# Substitutions in a minibinder against the HPr-like protein Crh

The target was the HPr-like protein Crh from Oscillospiraceae.

Target sequence: MIRVKITDRNGLHARPAGLVTSIAQAYPGEVFLEKGHERCNAKNIFAVMALEAEYGDFVNVIACGKNSEKIEKEIEKAIQGFDEASSGERSF

Starting binder sequence: SPALRAFLANLRNTIQTFKDGHAEYKDAVANKGLDKKKGKRIIDPVKGLIDELEAALAALEPLQ

Co-folded model of the target and the binder:
Amino acid sequence: MIRVKITDRNGLHARPAGLVTSIAQAYPGEVFLEKGHERCNAKNIFAVMALEAEYGDFVNVIACGKNSEKIEKEIEKAIQGFDEASSGERSF
Amino acid sequence: SPALRAFLANLRNTIQTFKDGHAEYKDAVANKGLDKKKGKRIIDPVKGLIDELEAALAALEPLQ
């Protein structure tokens, strides 16, 4: 589990939410996002959007299984801004 | 190129997954008691994302 601050001024809007969902869906284990007491399945873009996480909020990223720390860091990068959008590796 | 083809296949799958979820979520808002105001705040931006991804797919497919 890692705790991630939302640094995107538009919050966890559709574009980062879509990237988070895509990363989570490729991972075999469960992935959750948690804001306060609200937890969602990160493999569902609508559940991620329904958190309505905003700029300055903190979200916990919880991956269950092998390489969970690697996936949690990839999701952190997706939440905070993509550094390789043109490469296409982890973009949609 | 093989790399571009693999990327486009993954993009097509992502788009389809989002489209299926979009249709299901719209139905839940319309017919299953989900909050309409919150639903619209989520439905509209995800539709916009799907449209952007489809445009990207259309632009890249001729290059594979």

All structures were predicted, and every binding outcome was inferred from them rather than measured.

## 1. Binder position 21

Glutamine in place of Gly21 greatly tightened the binder's predicted grip. Glycine, on the first helix, had only grazed the target's Phe46. Glutamine hydrogen-bonded to the target backbone at Lys43 and Ile45 and lay against Asn44 and Phe46, apparently because its amide could reach polar groups inaccessible to glycine. This variant became the parent.

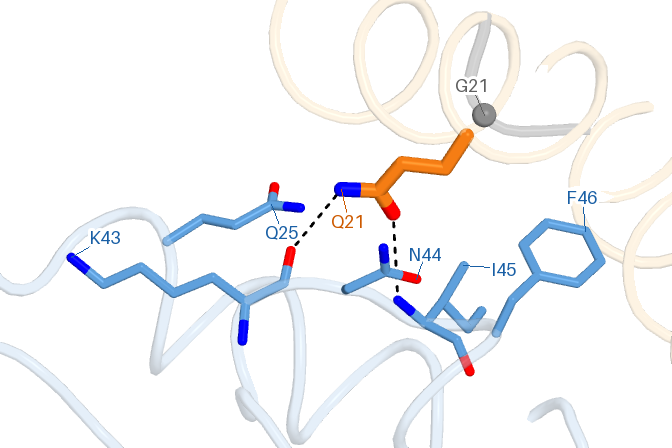
Glutamine (orange) in place of Gly21 (gray), with target residues Lys43, Asn44, Ile45 and Phe46 (blue). Dashes in these pictures mark polar contacts in a single prediction; the text goes by what most predictions agree on, which may be fewer bonds.

## 2. Binder position 14

Alanine in place of Thr14 was a predicted regression from the parent and was discarded. Threonine had brushed the target's Ser22 and Phe92, and alanine brushed these and Gln25. Such faint contacts explained little, although the site may prefer a polar or somewhat larger side chain.

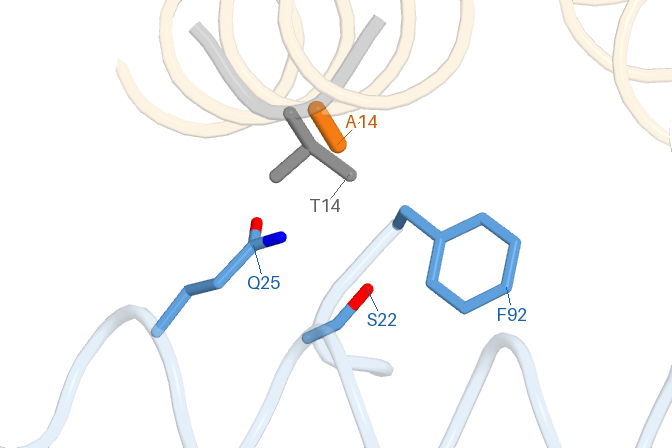
Alanine in place of Thr14, with target Ser22, Gln25 and Phe92.

## 3. Binder position 53

With phenylalanine in place of Leu53, predicted engagement faded sharply. Leucine, on the second helix, had rested against the target's Phe92, whereas phenylalanine only skimmed Ser22. The binder's Val46 and Leu49 also parted from target Met49 and Ala14, respectively, suggesting that the rigid ring disturbed neighbouring packing. The parent was retained.

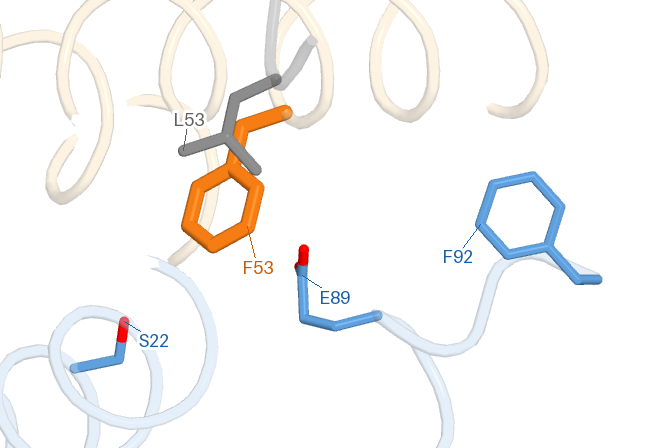
Phenylalanine in place of Leu53, with target Ser22, Glu89 and Phe92.

## 4. Binder position 18

Introducing leucine in place of Phe18 made predicted binding much weaker, and it was dropped. The ring had covered the target's Gly18, Thr21 and Ile45, but leucine reached only Ile45, and the binder's Thr17 lost target Gln25. A broad ring probably filled the space above the target's glycine better.

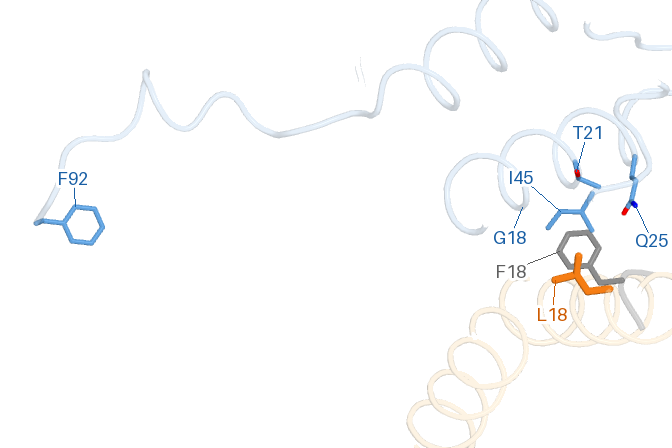
Leucine in place of Phe18, with target Gly18, Thr21 and Ile45.

## 5. Binder position 25

With phenylalanine in place of Tyr25, predicted affinity stayed about where it was. Both rings lay against the target's Phe46, so the tyrosine hydroxyl seemed dispensable. The parent kept tyrosine.

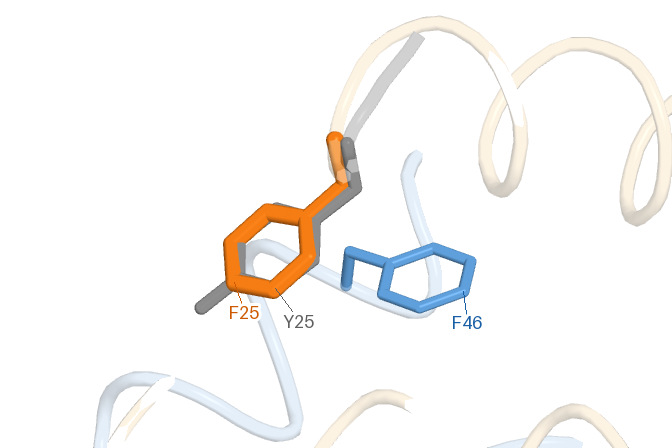
Phenylalanine in place of Tyr25, with target Phe46.

## 6. Binder position 25

This round modelled methionine in place of Tyr25, which appeared to impair binding severely and was not kept. Methionine still met the target's Phe46, but the binder's Lys38 lost its backbone hydrogen bond to target Ala50 and its packing against Ala50 and Glu52. Since phenylalanine had been tolerated, a flat aromatic face seemed more important than hydrophobicity alone.

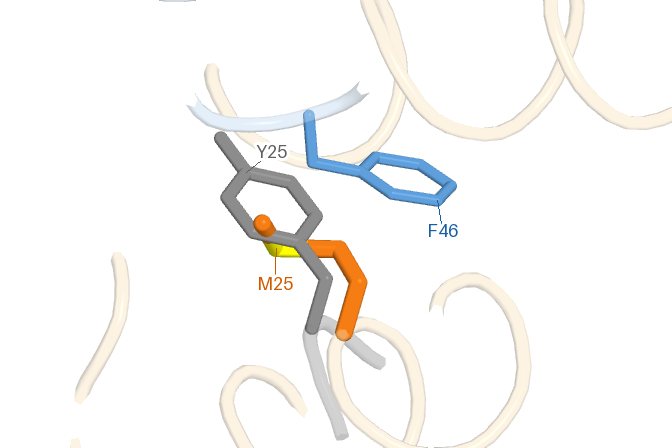
Methionine in place of Tyr25, with target Phe46.

## 7. Binder position 42

Leucine in place of Ile42 left the predicted grip essentially as it was, and the parent stood. Both isomers nestled against the target's Phe46, Met49 and Ala50. The binder's Lys38 lost the same contacts as in the previous round, so their loss alone was unlikely to explain that result.

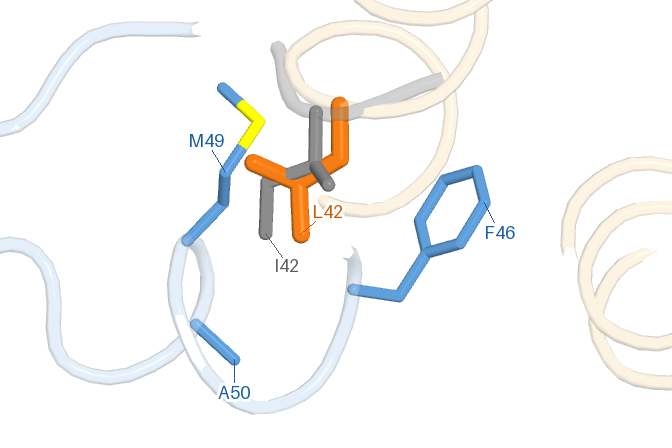
Leucine in place of Ile42, with target Phe46, Met49 and Ala50.

## 8. Binder position 53

Methionine in place of Leu53 brought no clear predicted change from the parent and was not adopted. Like leucine, it leaned on the target's Phe92. Its flexible chain presumably fitted where the phenylalanine ring had not.

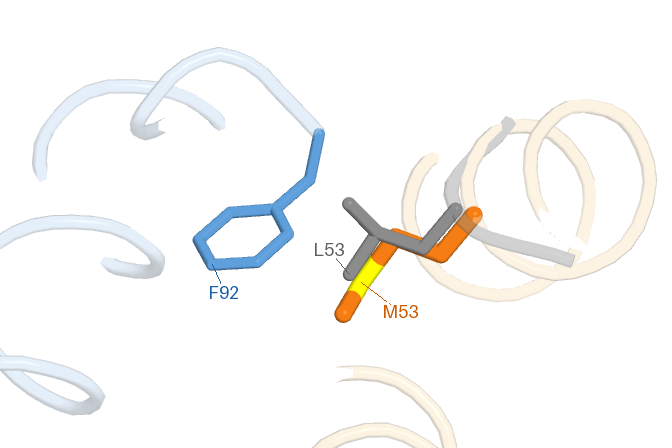
Methionine in place of Leu53, with target Phe92.

## 9. Binder position 45

With aspartate in place of Pro45, predicted engagement intensified, and the variant became the parent. Both residues only grazed the target's Ala14 and Met49, and the binder's Val46 lost its contact with Met49, so the contacts did not explain the gain. Removing proline, which cannot donate a backbone hydrogen bond, may have relaxed the second helix.

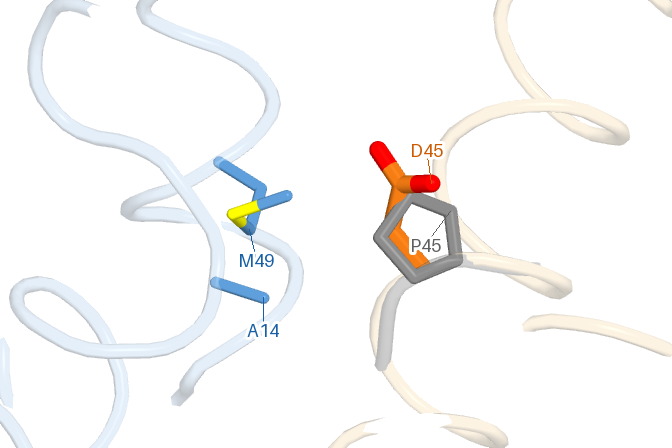
Aspartate in place of Pro45, with target Ala14 and Met49.

## 10. Binder position 41

Introducing tyrosine in place of Arg41 made predicted binding far weaker, and it was rejected. Arginine's salt bridge to the target's Glu52 gave way to a glancing contact with His13, and the binder's Lys38 let go of target Ala50. The binder's Asp45 gained a backbone hydrogen bond to target Ala14 and packing against Ala14 and Met49, without compensating. The bulky ring may have shifted how the helix sat.

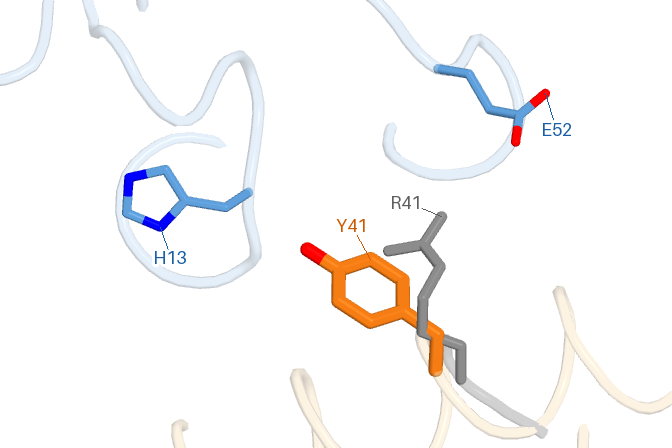
Tyrosine in place of Arg41, with target His13 and Glu52.

## 11. Binder position 45

With glutamate in place of Asp45, predicted affinity held roughly steady. The longer chain settled against the target's Met49, which aspartate had only brushed, along with Ala14. Either acid evidently served, and aspartate remained in the parent.

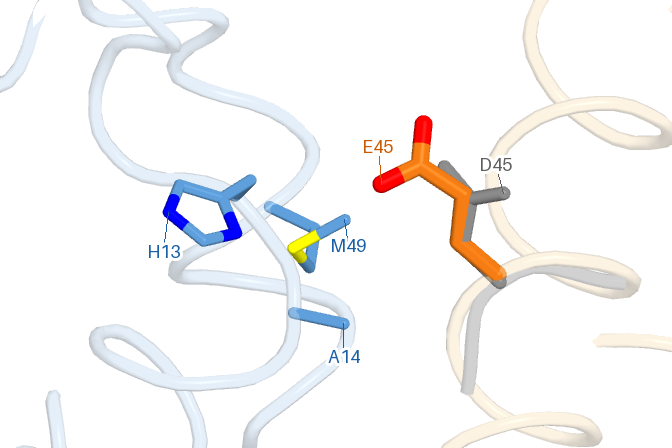
Glutamate in place of Asp45, with target His13, Ala14 and Met49.

## 12. Binder position 11

The model with asparagine in place of Leu11 appeared to bind less well and was set aside. Leucine, on the first helix, had packed against the target's Phe92, which asparagine scarcely reached. A short polar amide was probably a poor partner for that ring.

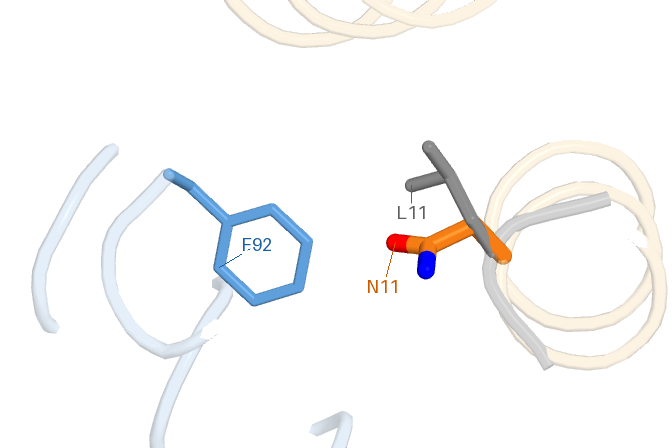
Asparagine in place of Leu11, with target Phe92.

## 13. Binder position 22

Lysine in place of His22 tightened the predicted grip, giving a new parent. Both residues lay against the target's Phe46, while the binder's Leu53 lost contact with target Phe92. Lysine's long, positively charged chain can suit an aromatic face, but the contacts did not establish the cause.

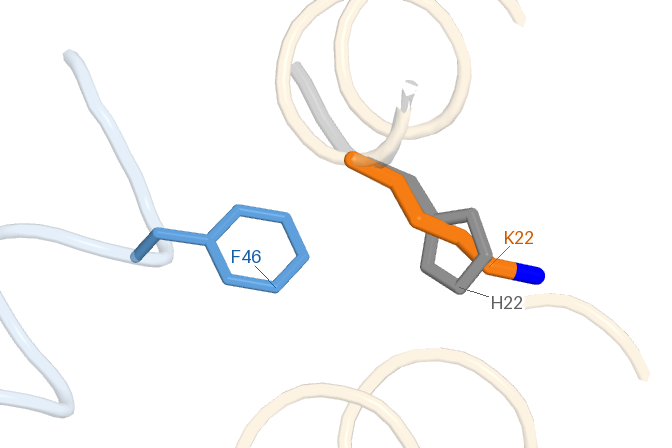
Lysine in place of His22, with target Phe46.

## 14. Binder position 41

Threonine in place of Arg41 was predicted to be about level with the parent, which was retained. The salt bridge to the target's Glu52 vanished and threonine found no stable partner, while the binder's Leu53 regained target Phe92. The bridge thus seemed dispensable, pointing to bulk as tyrosine's problem, although the parent had since changed.

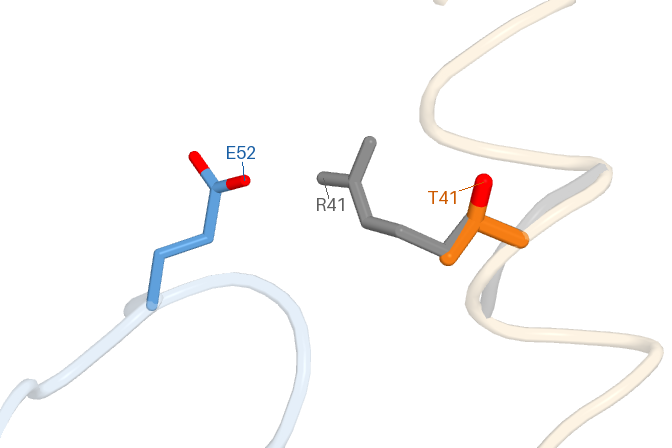
Threonine in place of Arg41, with target Glu52.

## 15. Binder position 41

With serine in place of Arg41, predicted engagement remained much the same. Serine likewise gave up the target's Glu52 without a lasting replacement, and the binder's Leu53 returned to target Phe92. Small polar residues appeared acceptable here, but the parent kept arginine.

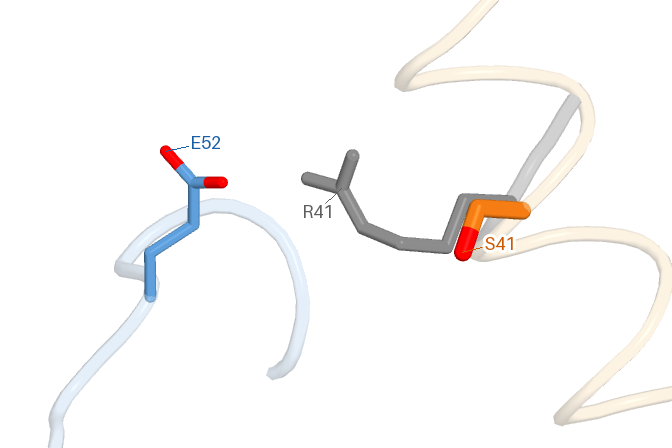
Serine in place of Arg41, with target Glu52.

## 16. Binder position 14

Introducing asparagine in place of Thr14 made little difference to predicted binding, and it was not carried forward. Asparagine hydrogen-bonded to the target's Ser22, which threonine had merely skimmed. Together with the alanine result, this suggested that a polar side chain suited the site, though the new bond offered no evident advantage.

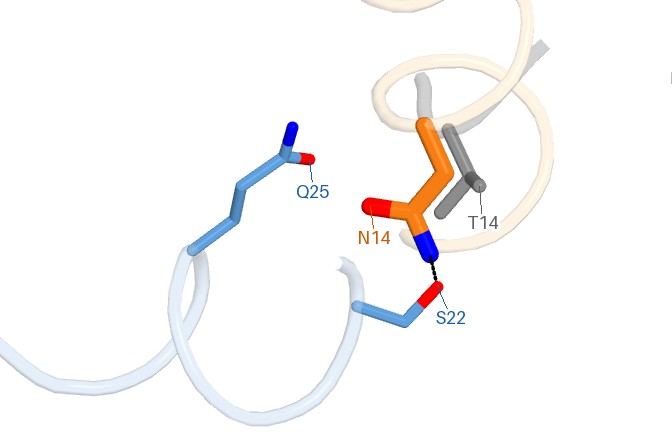
Asparagine in place of Thr14, with target Ser22 and Gln25.

## 17. Binder position 46

With proline in place of Val46, predicted affinity fell steeply, and the parent stood. Proline kept the target's Phe46 but exchanged Ile45 for Met49, and the binder's Leu49 lost target Arg15. The binder's Asp45 gained the same contacts as in round 10, again without rescuing the design. Proline probably distorted the helix.

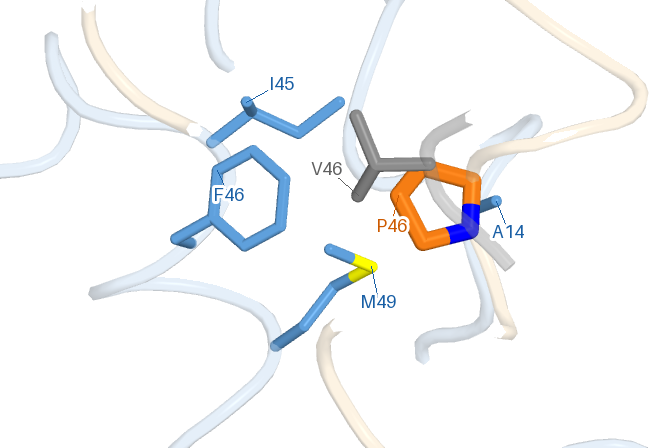
Proline in place of Val46, with target Ile45, Phe46 and Met49.

## The final design and what the predictions favored

The best design, from round 13, carried Gln21, Lys22 and Asp45. It was predicted to bind far better than the starting binder, and its interface was modelled with confidence.

Final binder sequence: SPALRAFLANLRNTIQTFKDQKAEYKDAVANKGLDKKKGKRIIDDVKGLIDELEAALAALEPLQ

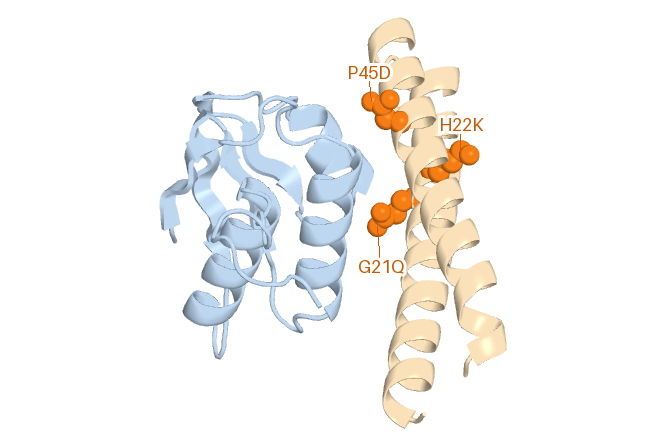
The final complex, with the target pale blue, the binder pale orange and the substituted side chains as orange spheres.

The predictions favored a binder that surrounded the target's Phe46 and its hydrophobic neighbours. On the binder's first helix, this meant phenylalanine at 18 over target Gly18, Thr21 and Ile45, glutamine at 21 to hydrogen-bond to the target backbone, lysine at 22 and an aromatic ring at 25. On the second, it meant isoleucine or leucine at 42, valine at 46 and an acidic residue at 45.

Further out, the models preferred leucine at binder position 11, threonine or asparagine at 14, and leucine or methionine at 53. Salt bridges joined binder Lys38 and Arg41 to target Glu52, and binder Glu52 to target Arg15. Of these binder residues, only Arg41 was varied, and small polar residues served about as well.

The predictions disfavored proline at binder positions 45 and 46, the aromatic rings tried at 41 and 53, and the loss of a ring at 18 or 25.